# Reshaping an antibody interface against a RinA family regulator

The target is a RinA family phage transcriptional regulator from Clostridia. The sequence used here may represent a single domain of the protein.

Target sequence: MRLEPGWAVKTLEHYLYNYYDEIRKLHNIKKNIIEASPSQFQEAGGGGINHMSNPTELKGIKLASNKDIIEKEKWLKVVKDVIKNAEIHDKLSGTKYFMLINKKYFDELCEDQICEELHIERATYYVWKREILMMGINLATAIGLIKYDDFLKKSKTDKIKAG

The binder is an antibody Fv of 226 residues, made of a heavy and a light variable domain.

Starting design: VH: EVKLVESGPELKKPGETVKISCKASGFTITDYFMNWVKQAPGKGLKWMGWIYPGYSITTYADDFKGRFAFSLETSASTAYLQINNLKNEDTATYFCARDESPGFGLDYWGQGTTLTVSS VL: DIVMTQAPATLSVTPGDRVSLSCRASQSINKFLYWYQQKSHESPRLLLKYASIPESGIPSRFSGSGSGSDFTLTINSVEPEDVGMYYCQNYYSSPLTFGGGTKLEIK

The site lies on helices and draws on three stretches of the target: Tyr19 to His27, Lys80 to Leu92, and Phe98 to Asp107. It mixes aromatic and aliphatic side chains with charged ones. The heavy chain mainly covers the middle stretch, and the light chain the other two.

Antibody residues carry the prefix H: or L: and are numbered sequentially along each chain, without a standard antibody scheme. Residues with no prefix belong to the target. Each variant is compared with its parent, the best design up to that point. All structures and binding effects are model predictions, and experiments might show something different.

## 1. Variant L:P54I and L:Y92S

Combining L:P54I with L:Y92S gives a large predicted loss. In the parent, L:Pro54 of CDR-L2 rests against His27. L:Tyr92 of CDR-L3 lies against Met99 and Asn102, hydrogen bonds to Asp107, and uses its backbone to bond to Asn102.

The variant cannot be placed reliably on the target, so its contacts are unknown. Serine is too short to replace a tyrosine ring, and removing proline may loosen CDR-L2, but either change could be responsible. The parent is retained.

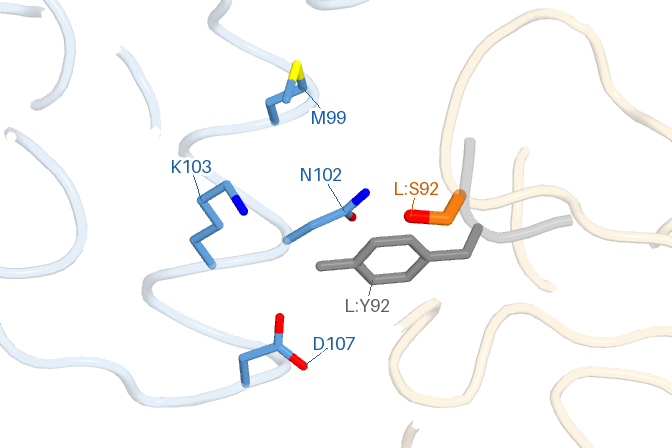
L:Y92S is shown near Met99, Asn102, Lys103 and Asp107, with the old side chain in gray, the new one in orange and target residues in blue. Here and below, any dashes link polar atoms that lie close in one sampled model; only those that persist from model to model count as bonds in the text.

## 2. Variant H:Y52F

H:Y52F is expected to enhance affinity. The new phenylalanine in CDR-H2 contacts Lys84 and Ile88, just as the tyrosine does, and elsewhere L:Ile53 picks up a contact with His27.

The tyrosine hydroxyl has no hydrogen bond to the target to lose. A plain ring may better suit the nonpolar surface formed by isoleucine and the hydrocarbon stem of lysine. This variant becomes the parent.

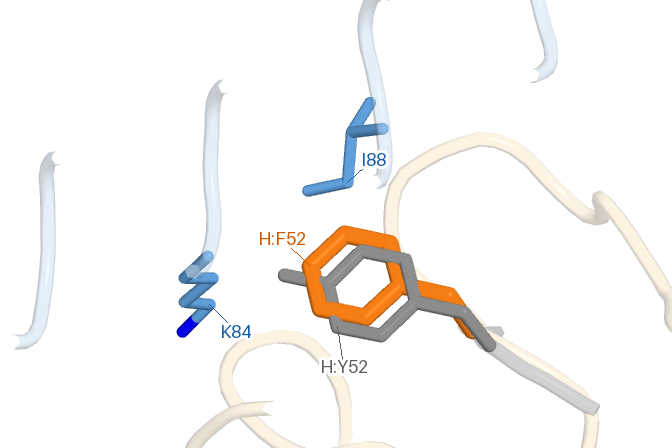
H:Y52F is shown with Lys84 and Ile88.

## 3. Variant H:G103A

With H:G103A, predicted binding is much weaker. H:Gly103 in CDR-H3 has no consistent contact with the target, whereas the alanine touches Tyr20 and hydrogen bonds to it through the backbone.

Other contacts disappear, however: the hydrogen bond from H:Ser101 to the Lys80 backbone, and the packing of L:Lys31 on Tyr20 and L:Tyr50 on Tyr19. In this parent, the added methyl group seems to shift the loop at its neighbors' expense. The change is not kept.

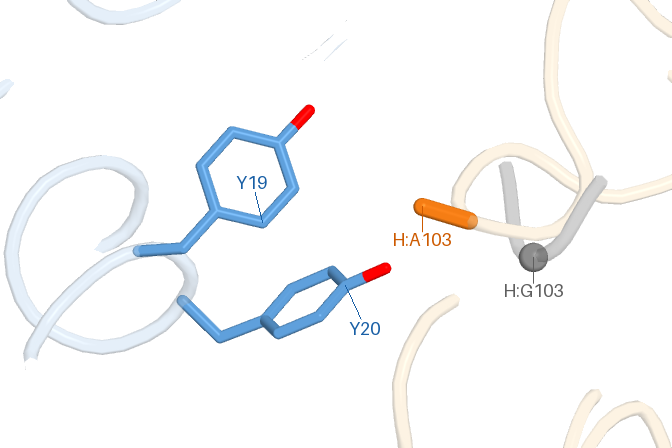
H:G103A is shown with Tyr19 and Tyr20.

## 4. Variant L:F32Y and L:I53G

The pair L:F32Y and L:I53G comes out far behind in the prediction. The parent sets L:Phe32 of CDR-L1 against Phe106, while L:Ile53 of CDR-L2 spans Ile23, Arg24 and His27.

No dependable binding arrangement emerges for the variant. Glycine removes the whole side chain that covers those three helix residues, a plausible cost, although the added hydroxyl at L:32 may also contribute. Both changes are dropped.

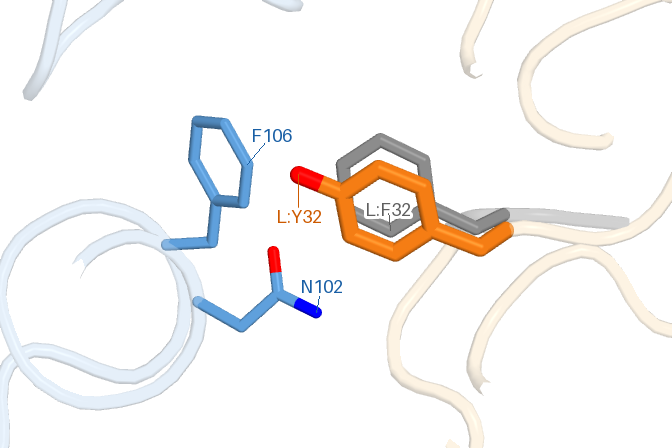
L:F32Y is shown near Asn102 and Phe106, with the variant laid onto the parent's pose.

## 5. Variant L:F32I and L:Y50S

Together, L:F32I and L:Y50S are computed to be unfavorable. L:Ile32 keeps the contact with Phe106 and adds one with Tyr20. In CDR-L2, the parent's L:Tyr50 hydrogen bonds to Tyr19 and lies against Tyr19, Tyr20 and Ile23, but serine reaches only Tyr20. L:Lys31 also loses touch with Tyr20.

Thinner coverage of this largely aromatic patch is a likely explanation, though the two changes are not separated. The parent stands.

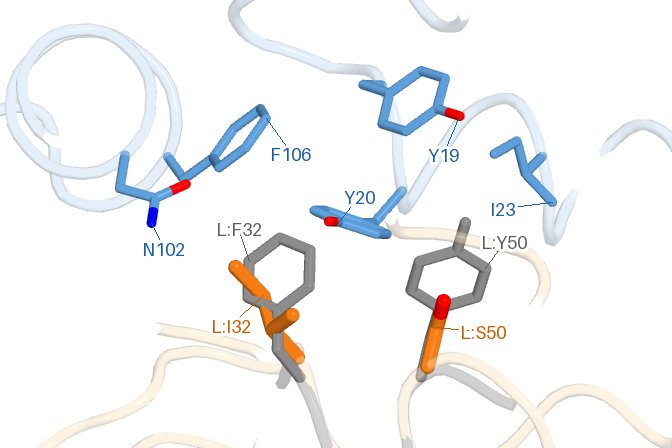
L:Y50S and L:F32I are shown with Tyr19, Tyr20, Ile23, Asn102 and Phe106.

## 6. Variant H:Y55L and H:S101N

Introducing H:Y55L and H:S101N is expected to reduce affinity sharply. In the parent, H:Tyr55 of CDR-H2 covers Ile88 and Leu92, and H:Ser101 of CDR-H3 sits against Lys80 and hydrogen bonds to its backbone.

The variant's position on the target is too uncertain to read contacts from. Leucine may cover the hydrophobic patch less well than a flat ring, or asparagine may be too bulky so close to the helix. Neither change is carried forward.

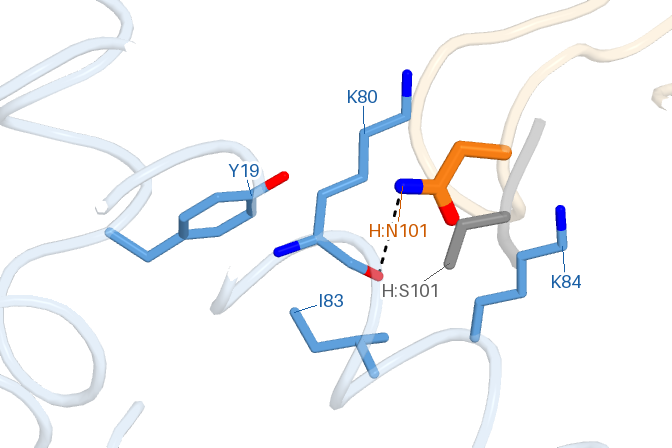
H:S101N is shown with Tyr19, Lys80, Ile83 and Lys84.

## 7. Variant L:F32Q and L:L96Y

L:F32Q with L:L96Y yields a predicted gain. Glutamine gives up the phenylalanine's contact with Phe106, instead lying against Tyr20 and hydrogen bonding to it. In CDR-L3, L:Leu96 makes no lasting target contact, but the longer tyrosine reaches Glu87 and forms a hydrogen bond.

Each change thus supplies a polar partner to a target side chain able to use one. Either or both may account for the gain, and both enter the new parent.

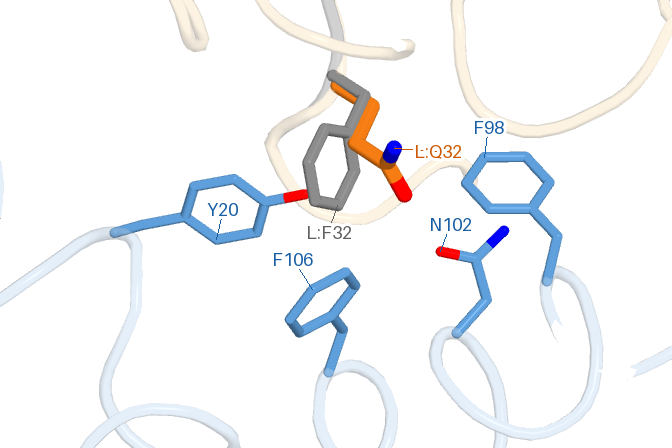
L:F32Q is shown with Tyr20, Phe98, Asn102 and Phe106.

## 8. Variant H:I57Y and L:Y92W

Predicted binding is far weaker with H:I57Y and L:Y92W. The parent's H:Ile57, in CDR-H2, nestles against Ile88, Lys91 and Leu92, while L:Tyr92 engages Met99, Asn102 and Asp107.

The prediction does not settle on a trustworthy complex. Both replacements are larger and could crowd surfaces that are already in contact, and tryptophan also lacks the hydroxyl that tyrosine can offer Asp107. The parent is unchanged.

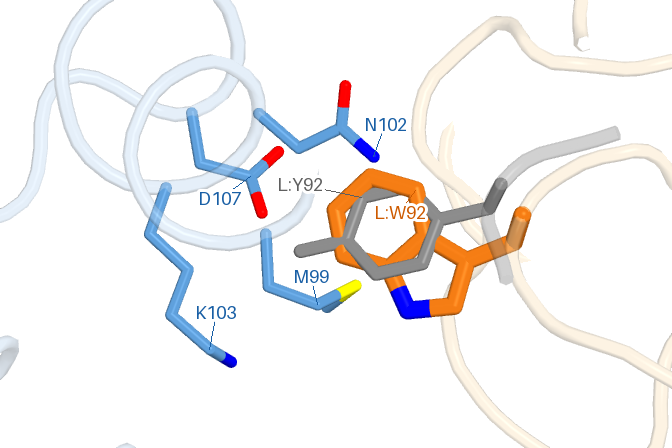
L:Y92W is shown with Met99, Asn102, Lys103 and Asp107.

## 9. Variant L:Y91M and L:Y92V

The changes L:Y91M and L:Y92V lead to a predicted loss. At L:91 in CDR-L3, methionine only grazes Phe98, as tyrosine does. At L:92, valine merely brushes Phe98 and Asn102, and the tyrosine's close packing and its hydrogen bonds to Asn102 and Asp107 are gone.

The contacts point to L:92 as the likelier cause, since a short, branched side chain cannot reach as far. Both changes are discarded.

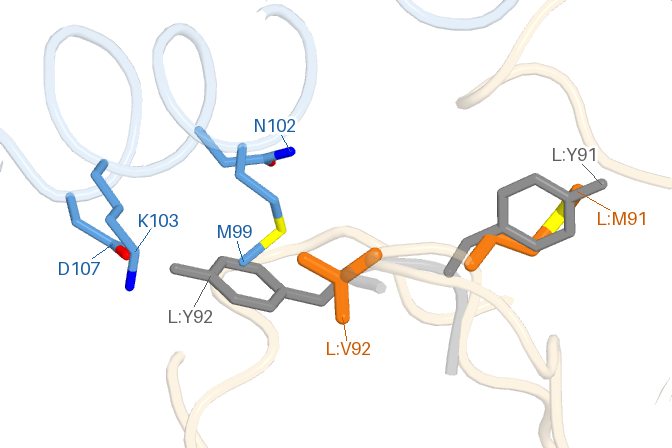
L:Y92V and L:Y91M are shown with Met99, Asn102, Lys103 and Asp107.

## 10. Variant H:T59N and L:Y96R

H:T59N together with L:Y96R leaves predicted binding about the same. In CDR-H2, the hydrogen bond from H:Thr59 to Lys91 gives way to simple packing by asparagine. At L:96, arginine replaces the hydrogen bond to Glu87 with a salt bridge.

Glu87 can evidently pair with either long donor in these models. The two changes may each be neutral or may cancel, and the parent is kept.

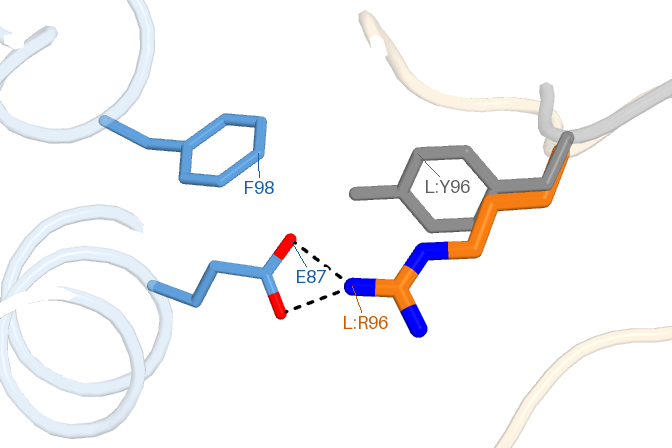
L:Y96R is shown with Glu87 and Phe98.

## 11. Variant H:G103A and L:Y91K

The combination of H:G103A and L:Y91K comes out ahead in the prediction. Where glycine has no steady partner, H:Ala103 now rests on Ile83, a natural match for a methyl group. L:Lys91, like the tyrosine it replaces, only skims Phe98. One possible cost appears, as H:Glu100 comes close to the similarly charged Asp81.

In variant 3, the same alanine meets Tyr20 and is strongly unfavorable. The light chain now differs at L:32, L:91 and L:96, which may let CDR-H3 sit differently. The gain cannot be assigned to either change alone, and both pass into the new parent.

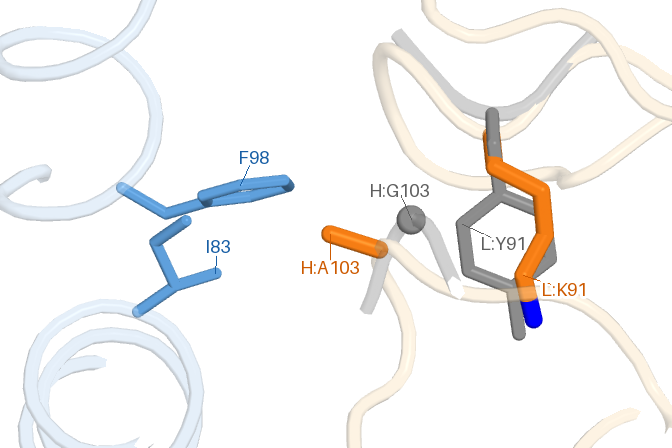
H:G103A and L:Y91K are shown with Ile83 and Phe98.

## 12. Variant L:N30D and L:Y92K

Pairing L:N30D with L:Y92K is computed to be strongly unfavorable. L:Asn30 in CDR-L1 touches Phe106 and hydrogen bonds to Asp107, whereas aspartate loses both interactions and puts a negative charge beside Asp107. L:Lys92 forms a salt bridge with Asp107 and still touches Asn102, but loses Met99 and the backbone bond to Asn102.

Charge repulsion and the missing ring probably outweigh the new salt bridge. The parent is retained.

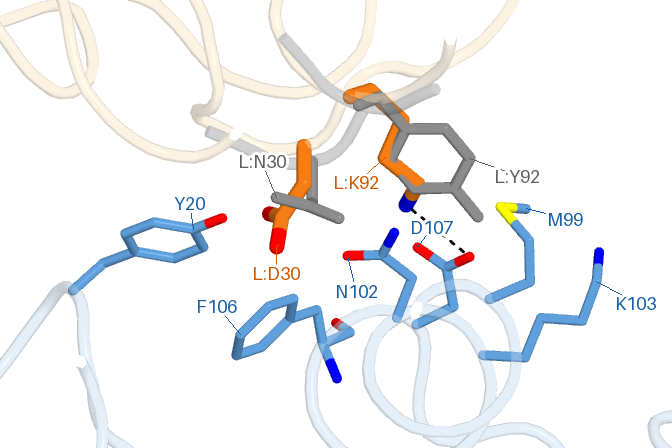
L:Y92K and L:N30D are shown with Tyr20, Met99, Asn102, Lys103, Phe106 and Asp107.

## 13. Variant H:E100D and L:K91N

H:E100D and L:K91N make essentially no predicted difference. The shorter aspartate in CDR-H3 keeps the packing and salt bridge with Lys80 and avoids the close approach to Asp81. H:Phe104 gains a contact with Ile83, and L:Asn91 remains on the fringe of Phe98.

These contacts look helpful and do not explain the flat result. They do suggest that either acid can serve Lys80 and that L:91 need not be positively charged. The parent stays.

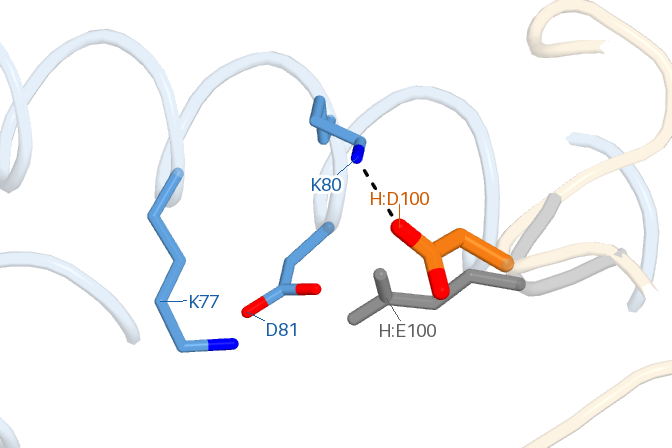
H:E100D is shown with Lys77, Lys80 and Asp81.

## 14. Variant L:I29V

L:I29V is computed to be roughly neutral. Neither isoleucine nor valine makes a sustained target contact from this CDR-L1 position. Removing one carbon while keeping a branched hydrophobic side chain probably leaves the loop much as it is. The change is not adopted.

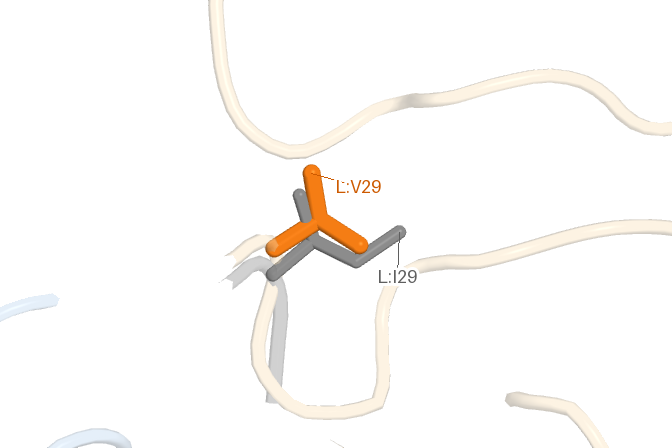
L:I29V is shown with no target residue close enough to be drawn.

## 15. Variant L:Y92F

L:Y92F produces a large predicted loss. Phenylalanine still lies against Met99 and Asn102, but the contact and hydrogen bond with Asp107 vanish, along with the backbone bond to Asn102. L:Lys31 also leaves Tyr20.

This single change isolates the hydroxyl, which appears to anchor the ring at Asp107 and help position the surrounding loops. Compare variant 2, where the same substitution removes a hydroxyl with no target partner and is favorable in the prediction. Here the parent keeps its tyrosine.

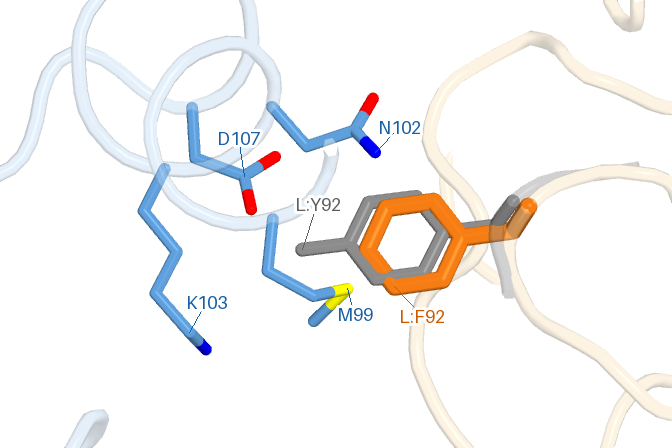
L:Y92F is shown with Met99, Asn102, Lys103 and Asp107.

## 16. Variant H:I57N and L:Y50R

H:I57N combined with L:Y50R is expected to reduce affinity greatly. In the parent, H:Ile57 contacts Ile88, Lys91 and Leu92, and L:Tyr50 covers Tyr20 and Ile23.

No credible docked structure is obtained. Both changes put polar or charged groups against largely nonpolar patches, which may explain the result, though their shares are unknown. Neither is kept.

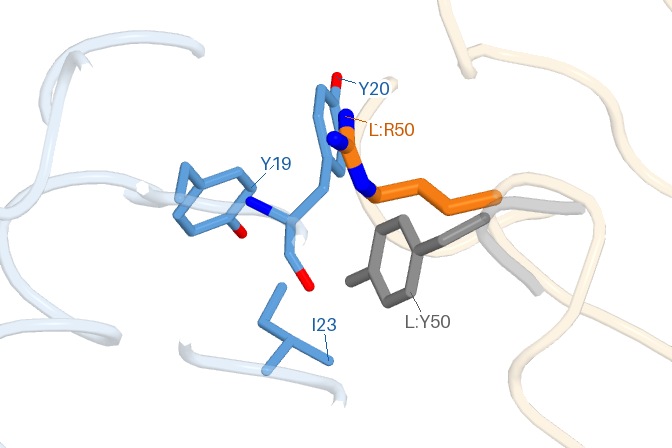
L:Y50R is shown near Tyr19, Tyr20 and Ile23, with the variant laid onto the parent's pose.

## The final design

The best design is variant 11, which carries H:Y52F, H:G103A, L:F32Q, L:Y91K and L:L96Y. Its predicted binding is much stronger than that of the starting design, and its interface is modelled with confidence.

Final design: VH: EVKLVESGPELKKPGETVKISCKASGFTITDYFMNWVKQAPGKGLKWMGWIFPGYSITTYADDFKGRFAFSLETSASTAYLQINNLKNEDTATYFCARDESPAFGLDYWGQGTTLTVSS VL: DIVMTQAPATLSVTPGDRVSLSCRASQSINKQLYWYQQKSHESPRLLLKYASIPESGIPSRFSGSGSGSDFTLTINSVEPEDVGMYYCQNKYSSPYTFGGGTKLEIK

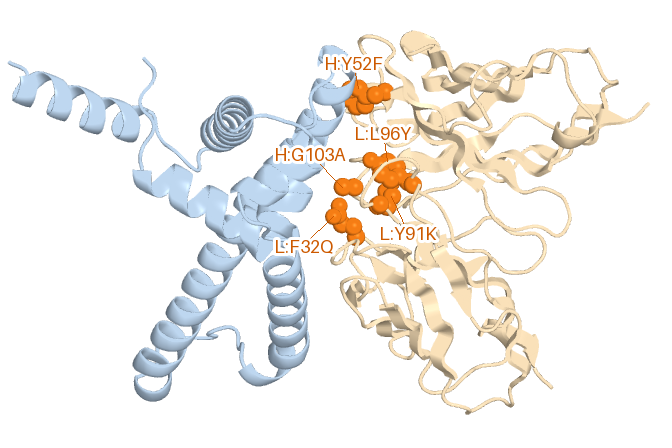
The final complex is shown with the target in pale blue, the binder in pale orange and side chains that differ from the start as orange spheres.

## What the predictions favor at this site

The clearest preference is for tyrosine at L:92, with its ring against Met99 and Asn102 and a hydrogen bond to Asp107. Every variant that replaces it falls behind in the prediction, even with phenylalanine alone. Nearby, neutral L:Asn30 also bonds to Asp107, and an acid there is best avoided.

Around Lys84, Ile88 and Leu92, the predictions favor nonpolar coverage by H:Phe52, H:Tyr55 and H:Ile57. Around Tyr20, Ile23, Arg24 and His27, they favor keeping L:Tyr50 and L:Ile53. Apart from H:52, the evidence at these positions comes from paired changes, but it argues against trimming these side chains or making them more polar, and against enlarging H:57.

Polar groups fit where they have a partner: L:Gln32 with Tyr20 and Asn102, tyrosine or arginine at L:96 with Glu87, and either acid at H:100 with Lys80. A new salt bridge does not by itself ensure a predicted gain. L:29 and L:91 have little direct contact and appear more permissive. Alanine at H:103 is favored only in a setting where it meets Ile83, so it should be judged together with the light-chain changes that accompany it.